Nanobody substitutions against a Burkholderiales acyl-CoA thioesterase

The target was an acyl-CoA thioesterase from Burkholderiales, possibly a single domain of it. The nanobody's site consisted mostly of loops, together with a patch of strand residues.

Target sequence: MISSDHPFDQAILLVPAESGTYSGHTSEHYWNAISPFGGTTVATLLQAMLQHPHRLGDPLSMTVNFAGPIRQGEFTVQATVARSGRSTQHWQMEIRQAGDEQPVVTGTAVFAVRRDTWSDTEATLPDAAPPTALARYEPPTKVPFLQMYDMRYADCDPLAGGADSTTQCWISDVPPRRLDFPSIAAYCDSFVPRLFVRKGGARPISTVTLSINFHVDSAALAQQHGRHAFGKARANAFNGGYYDQEGQLWAEDGTLLATTHQLVWFRE

Starting nanobody: QLQLVESGGGLVQAGGSLRLSCTASGSTLWMGWFRQGPGKEREFVAVIYVVFGITYYVDSVKGRFTISRDNAKNTLYLQMNSLKSEDTAVYYCAANGPDDIHEEYWGKGTRVTVSS

This is the structural model for those sequences.
């Protein structure tokens, strides 16, 4: 049951339906140019598994394929345990809409029970100005979902253009919201498109696939009290109408939250 | 298959105006204008996203060109004002396919010549 008035919680709200399925609805707050913001799509898929009665442990990884655009209105999420062991659990997911013979979104995920082992993190939070020392970025156009995030770029202009696709950005929800697994998933799709960074402006793009590796469990997240996450992202290649983006996401205290990678179709 | 048919090109004096049109044979989620000048690679000009009417422009045309769409007629427009000689190009209409957003379709183009 959703007990929050926060627009993000309402956007990822799922109502149980037939066994293994959920009913959801698109949110105008979280609309992108063509379809819903992919971050809420990924977060909605994650929410289906988080609230599923057969869930084991916490998210470890997920991969989401954006096979077609989600139309405004209702959609059905199917989340199925493909294999469950004692400490790892493998999922398959789809999103379908009425009138479609094929799913518009497919994906896989792994949930796991983390163990008490030796630990070390090599990907340290970059040295950057704190969010209080940076101005909230005002996007040049009013894509709806961008209004739902406070983004503050560190040492870069995300639309300057040029040879370097790297950005560094503090992100938080508007209105303020706690950091949880769905917010981490959404933030992993919130980076300014790499093509926009290189070309100095928007072009047609559409995410093809997105993967996320979670580097925290629920206990680690319960200790996070800051409202911002720091994202660093870059492209490795633009080729043949596709580009990639690799990204890293940290909490304010330097905890590595996630690493992520996506492939994006583009026309320039 | 989606068909895109441009019209409205022609010869115009620098500082003048011209309006291009492009009619699509089916539904789209985005439509845009691209152009190719003599001896140059094709470049992006402007795009409109159908659901909320969000638009983007290349910097060199901002403030001079306006992209718009008549949703009922599936018709895309480009109002070009304060034209410069560097705007001389073949202008192409482009859009996504009706069944696959990663499939793109192109018109045959309409020529715009800006004389000084």
């Amino acid at each position: 049951m959703i007990s929050s008035d926060h627009p993000f919680d309402q956007a990822i709200l799922l109502v149980p339906a037939e066994s293994g399925t959920y009913s959801g609805h698109t949110s105008e707050h979280y609309w992108n140019a063509i379809s819903p913001f992919g971050g809420t799509t990924v977060a909605t898929l994650l929410q289906a598994m988080l609230q599923h009665p057969h869930r084991l442990g916490d998210p470890l990884s997920m991969t989401v394929n954006f096979a077609g655009p989600i139309r405004q209105g209702e959609f059905t999420v199917q989340a199925t345990v493909a294999r469950s062991g004692r400490s790892t659990q493998h999922w398959q997911m789809e999103i379908r809409q009425a009138g479609d013979e094929q799913p518009v979104v497919t994906g896989t995920a792994v949930f796991a029970v983390r163990r008490d082992t030796w630990s070390d993190t090599e990907a340290t939070l970059p040295d950057a100005a704190p969010p209080t020392a940076l101005a909230r970025y005002e996007p040049p156009t009013k894509v709806p979902f961008l209004q739902m995030y406070d983004m503050r770029y560190a040492d870069c202009d995300p639309l300057a253009g040029g040879a370097d696709s790297t950005t560094q950005c503090w992100i938080s929800d508007v209105p303020p919201r706690r950091l949880d697994f769905p917010s981490i998933a959404a933030y992993c799709d919130s980076f300014v498109p790499r093509l926009f960074v290189r070309k100095g402006g928007a072009r047609p793009i559409s995410t093809v696939t997105l993967s996320i590796n979670f580097h925290v469990d629920s206990a680690a997240l319960a200790q996070q009290h800051g409202r911002h996450a720091f994202g660093k992202a870059r492209a490795n290649a633009f080729n043949g109408g596709y580009y990639d983006q690799e990204g890293q996401l940290w909490a304010e205290d330097g905890t590595l939250l996630a690493t992520t990678h996506q492939l994006v179709w583009f026309r320039e | 298959q989606l068909q895109l048919v441009e019209s409205g090109g022609g010869l115009v004096q620098a500082g003048g105006s011209l309006r291009l049109s492009c009619t699509a044979s089916g539904s789209t989620l985005w439509m845009g204008w691209f152009r190719q000048g003599p001896g140059k690679e094709r470049e992006f000009v402007a795009v409109i996203y159908v659901v909320f009417g969000i638009t983007y422009y290349v910097d060199s045309v901002k403030g001079r060109f306006t992209i718009s769409r008549d949703n009922a007629k599936n018709t895309l427009y480009l109002q070009m004002n304060s034209l410069k000689s560097e705007d001389t190009a073949v202008y192409y209409c482009a859009a996504n396919g009706p069944d696959d957003i990663h499939e793109e379709y192109w018109g045959k183009g309409t020529r715009v010549t800006v004389s000084s």

Structures and binding changes alike were computed, not measured in the lab. Numbering is sequential along each chain and follows no antibody scheme.

At the start, binder W30 lay against target P204 and W265, binder H102 hydrogen bonded to the strand patch, and binder E104 formed a salt bridge with target R267. Binder L29, Y49 and I101 gathered around target I34, while binder V51 and F52 met target W31. This design was the first reference, the running best on which candidates were built and against which they were compared.

The first candidate changed Y to L at position 56 and H to L at position 102. It ranked lower. L56 still touched target T141 and A202 but lost the hydrogen bond to T141. L102 stayed against target W265 but lost the V208 contact and the hydrogen bonds to S206 and W265, and binder W30 came away from its partners too. Leucine has no polar side-chain group, which may explain part of the drop.

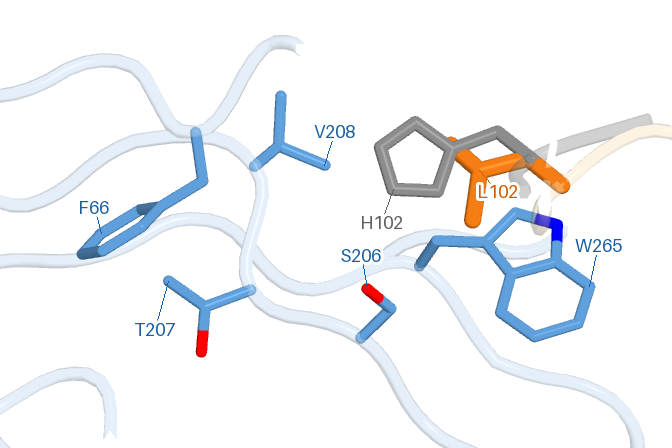
H to L at position 102 near target S206, V208 and W265, with the old side chain gray, the new one orange and target residues blue. Only one of the repeated predictions is pictured each time, with dashes for its possible hydrogen bonds; some don't hold up in repeat predictions, and the text doesn't count them.

Next came I to L at position 101 with E to D at position 104, a pair predicted to strengthen binding greatly. L101 touched target I34 and P69 as isoleucine had, and D104 kept the contact with target W265 and the salt bridge to R267. Between them, binder H102 settled against target T207 and hydrogen bonded to its backbone in place of S206. Different branching and a shorter acid may have seated this loop better. Both substitutions entered the reference.

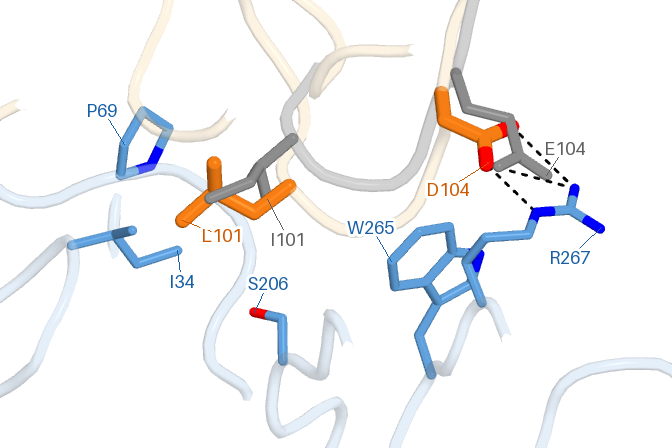
I to L at position 101 and E to D at position 104, with target I34, P69, W265 and R267.

The third candidate combined V to L at position 51, F to L at position 52 and D to G at position 99. It was a better predicted binder and became the reference. V51 had by then only grazed the target, whereas the longer L51 rested on target W31 and Q72. L52 preserved the contacts with target W31 and P144, and position 99 stayed peripheral. Binder L101 traded target I34 for G68, and binder F44 gained target P204. Fuller nonpolar packing was a plausible cause, though no substitution was isolated.

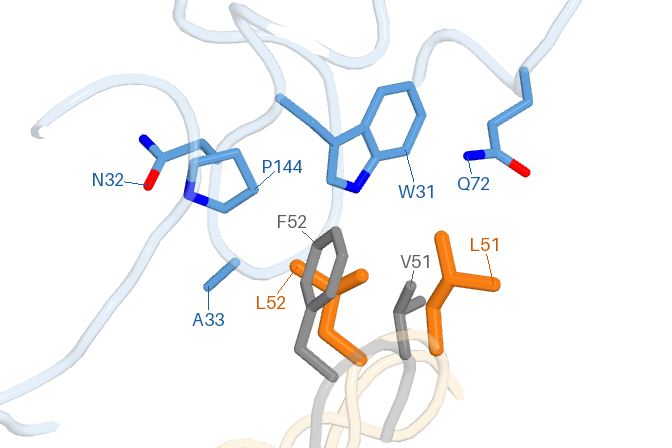
V to L at position 51 and F to L at position 52, with target W31, Q72 and P144.

Changing L to R at position 29, E to L at position 103 and D to T at position 104 gave a far poorer predicted binder. It could not be placed reliably, so only the old contacts offered clues. Arginine put a charge where leucine had met the nonpolar target I34 and P69, and neutral threonine could not replace the salt bridge to target R267. Binder E103 had made little contact.

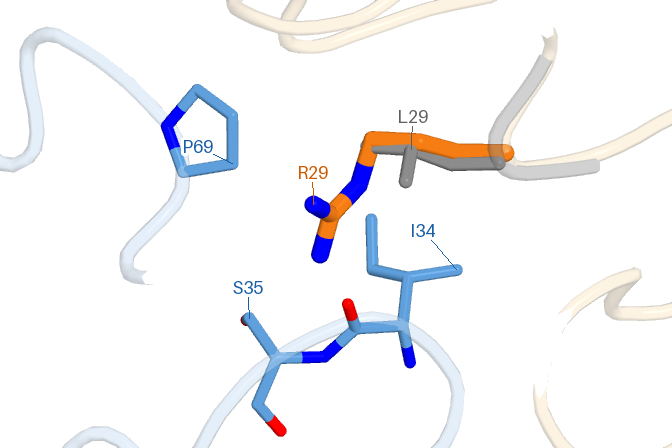
L to R at position 29, overlaid on the reference pose beside target I34 and P69.

A candidate with W to L at position 30, H to Y at position 102 and D to Y at position 104 ranked far lower. Its binding geometry was uncertain. All three original residues had touched target W265, so shrinking one and enlarging two probably spoiled the fit there, besides removing the acid paired with target R267.

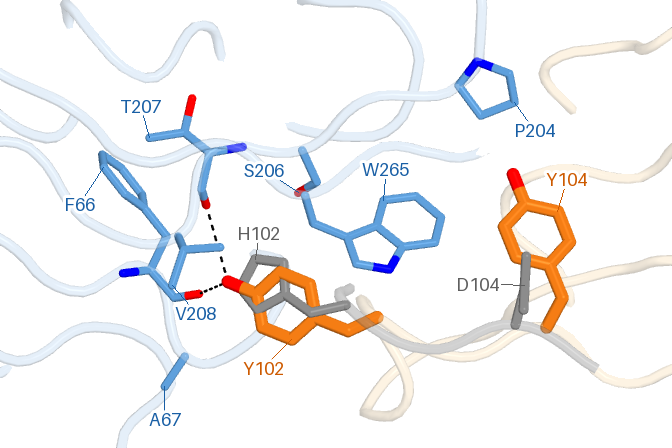
H to Y at position 102 and D to Y at position 104, with target S206, T207, V208 and W265.

The combination of L to M at position 52, G to F at position 99 and E to W at position 103 was predicted to weaken binding sharply. No dependable complex emerged. L52 had sat against target W31 and P144, while G99 and E103 had only brushed the target, so lost contacts explained little. Large rings might have crowded the binder loop or changed its shape.

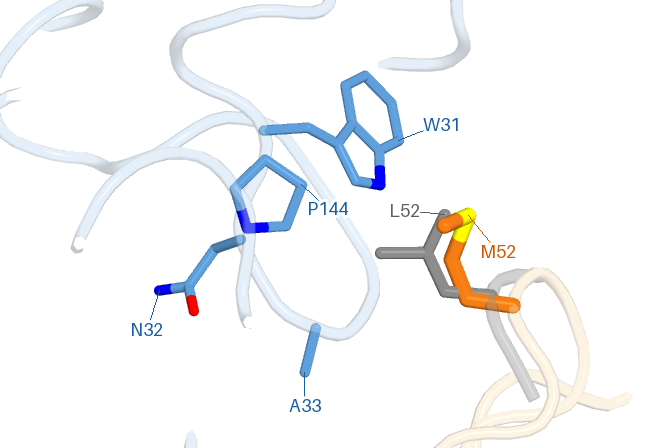
L to M at position 52, overlaid on the reference pose near target W31 and P144.

The seventh candidate carried L to V at position 29, T to H at position 55 and Y to A at position 56, and it ranked lower. V29 reached target I34 but no longer P69. A56 kept target A202 but lost both packing and hydrogen bonding with T141, which T55 had skimmed and H55 did not steadily touch. The shorter side chains at 29 and 56 apparently covered too little of the site.

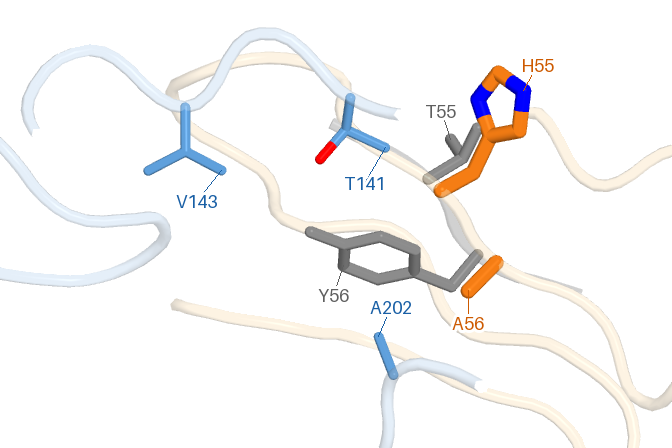
Y to A at position 56 and T to H at position 55, with target T141, V143 and A202.

Substituting L to N at position 29, I to Y at position 54 and H to I at position 102 produced a much poorer predicted binder, with no trustworthy placement. L29 had contacted target I34 and P69, and I54 target V143. In this reference, H102 hydrogen bonded to both target S206 and the T207 backbone. An isoleucine side chain cannot do that, making it a reasonable suspect, though the bulkier Y54 could also have mattered.

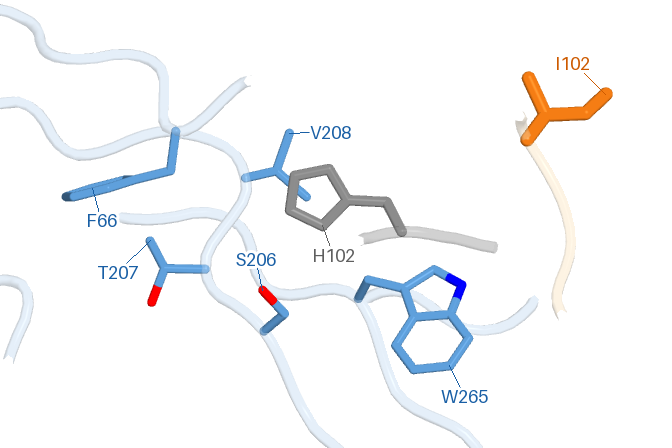
H to I at position 102, overlaid on the reference pose among target S206, T207, V208 and W265.

With W to I at position 30 and G to Y at position 99, the next candidate ranked far lower. I30 touched target I34 in place of P204 and W265, and Y99 made only glancing contact. Binder Y56 also lost its hydrogen bond to target T141. A new hydrogen bond from binder N96 to target R267 did not compensate, suggesting that tryptophan's broad ring was hard to replace.

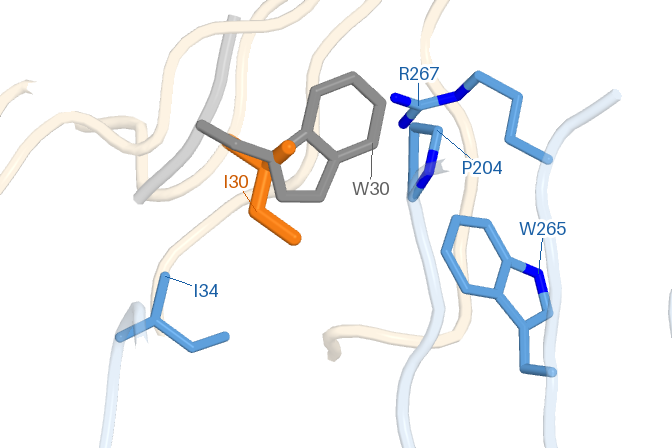
W to I at position 30, with target I34, P204, W265 and R267.

Pairing P to T at position 98 with H to D at position 102 was predicted to weaken binding greatly, and left the pose unresolved. P98 had no stable target contact, although it may have stiffened the loop. Aspartate probably fitted poorly where histidine had lain against target V208 and W265, since burying a charge among nonpolar groups is costly.

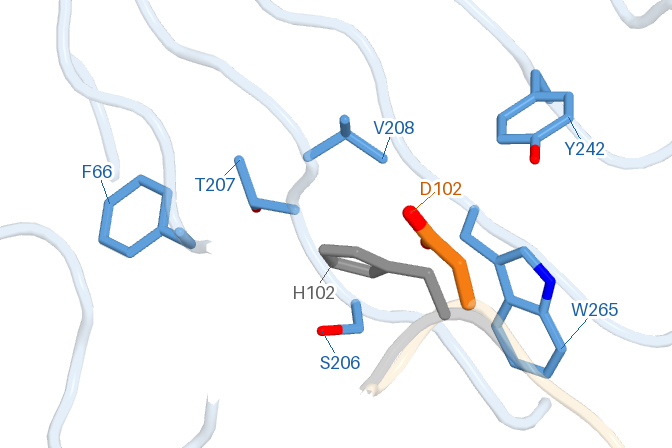
H to D at position 102, overlaid on the reference pose with target S206, T207, V208 and W265.

The eleventh candidate changed P to D at position 98, L to W at position 101 and E to F at position 103. It was a far poorer predicted binder and had no convincing orientation on the target. L101 had fitted against target G68 and P69, where tryptophan may have been too large. The other two positions had little or no target contact, so any effect from them may have come through loop shape.

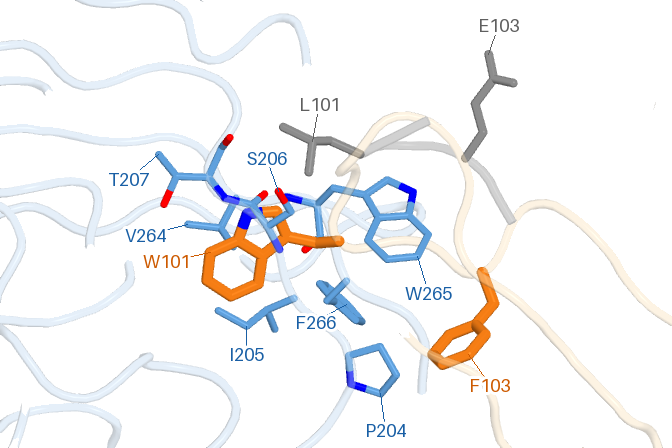
L to W at position 101 and E to F at position 103, overlaid on the reference pose with target P204, S206 and W265.

Changing Y to D at position 49 and L to G at position 52 gave a candidate that ranked far lower. Its contacts could not be assigned reliably. Y49 had covered target A33 and I34, and L52 target W31 and P144. A small acid and a residue without a side chain would be expected to remove much of that nonpolar packing.

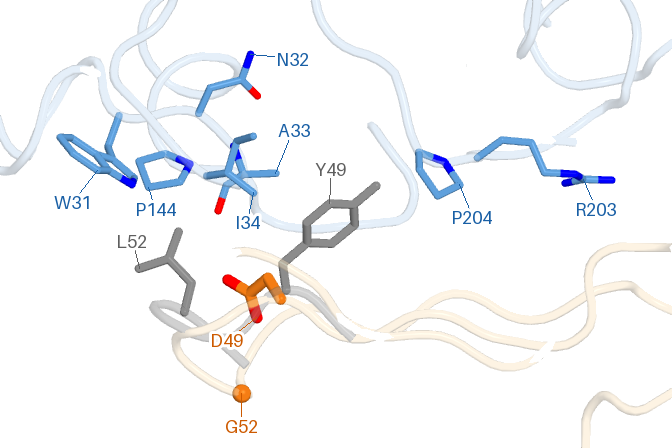
Y to D at position 49 and L to G at position 52, overlaid on the reference pose with target W31, A33, I34 and P144.

Another candidate joined W to V at position 30, V to M at position 47 and Y to Q at position 56. It was predicted to bind much more weakly. M47 reached target A202, R203 and P204, where valine had hardly made contact. However, V30 lost target P204 and W265, and Q56 lost target T141. As with I30, a smaller residue at position 30 accompanied a large drop despite gains elsewhere.

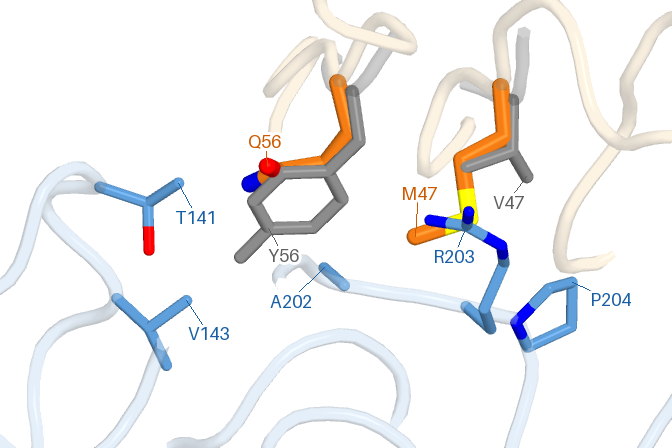
Y to Q at position 56 and V to M at position 47, with target T141, A202, R203 and P204.

The set of L to N at position 29, N to Q at position 96 and E to D at position 103 ranked higher and became the reference. N29 kept target I34 but lost P69. Q96 lightly touched target I34 and W265, where N96 had made no steady contact, and D103 stayed at the fringe of target W265. These contacts did not explain the gain. They did place N29 in a favorable design, so it was unlikely to have caused the eighth candidate's drop alone.

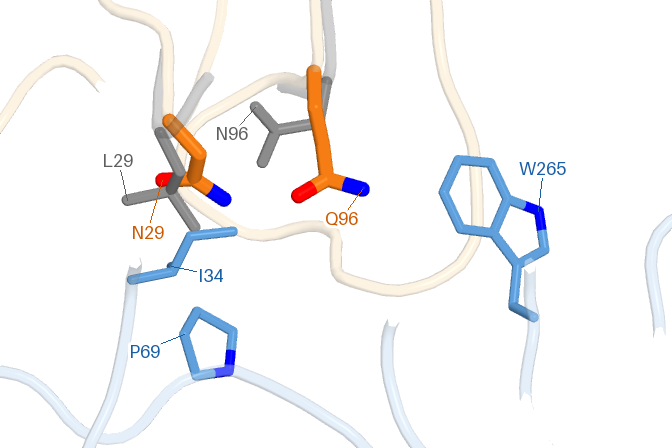
L to N at position 29 and N to Q at position 96, with target I34, P69 and W265.

A candidate with V to A at position 47, Y to N at position 56 and D to S at position 104 was a far poorer predicted binder, without a well-defined pose. V47 had only skirted target P204, but Y56 had rested on target T141 and A202, and D104 had paired with target R267. Losing the ring, the charge or both was the likely cause.

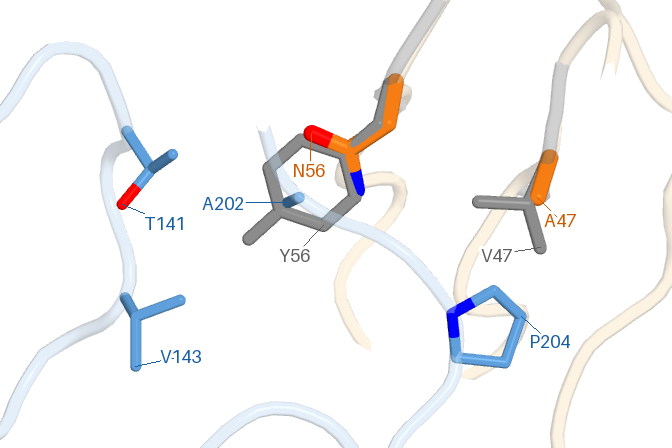
Y to N at position 56 and V to A at position 47, overlaid on the reference pose with target T141, A202 and P204.

The best design was the fourteenth candidate, which ranked far above the start and had a confidently predicted interface. Its substituted residues were N29, L51, L52, Q96, G99, L101, D103 and D104.

Final nanobody: QLQLVESGGGLVQAGGSLRLSCTASGSTNWMGWFRQGPGKEREFVAVIYVLLGITYYVDSVKGRFTISRDNAKNTLYLQMNSLKSEDTAVYYCAAQGPGDLHDDYWGKGTRVTVSS

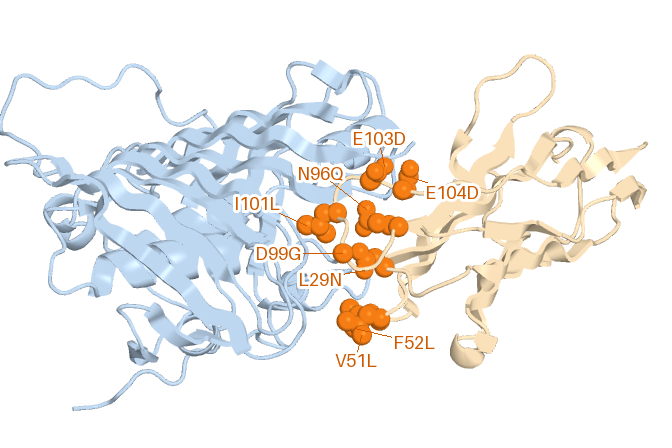
The final complex, with the target pale blue, the binder pale orange and side chains that differ from the start as orange spheres.

Overall, the predictions favored a binder built around target W265. That meant tryptophan at binder position 30 spanning target P204 and W265, histidine at 102 packing and hydrogen bonding along the strands, and an acid at 104 pairing with target R267, which binder F34 and W106 also contacted. Around these, they favored leucines at 51 and 52 against target W31, leucine at 101 against target P69, and tyrosines at 49 and 56 over target I34 and T141 respectively. Binder position 29 tolerated asparagine.

They disfavored candidates that shrank binder W30 or Y56, replaced H102, removed the charge at 104, stripped the packing at 49 and 52, or put large aromatics at 99, 101 or 103. Because every candidate carried several substitutions, each of these preferences remains an inference.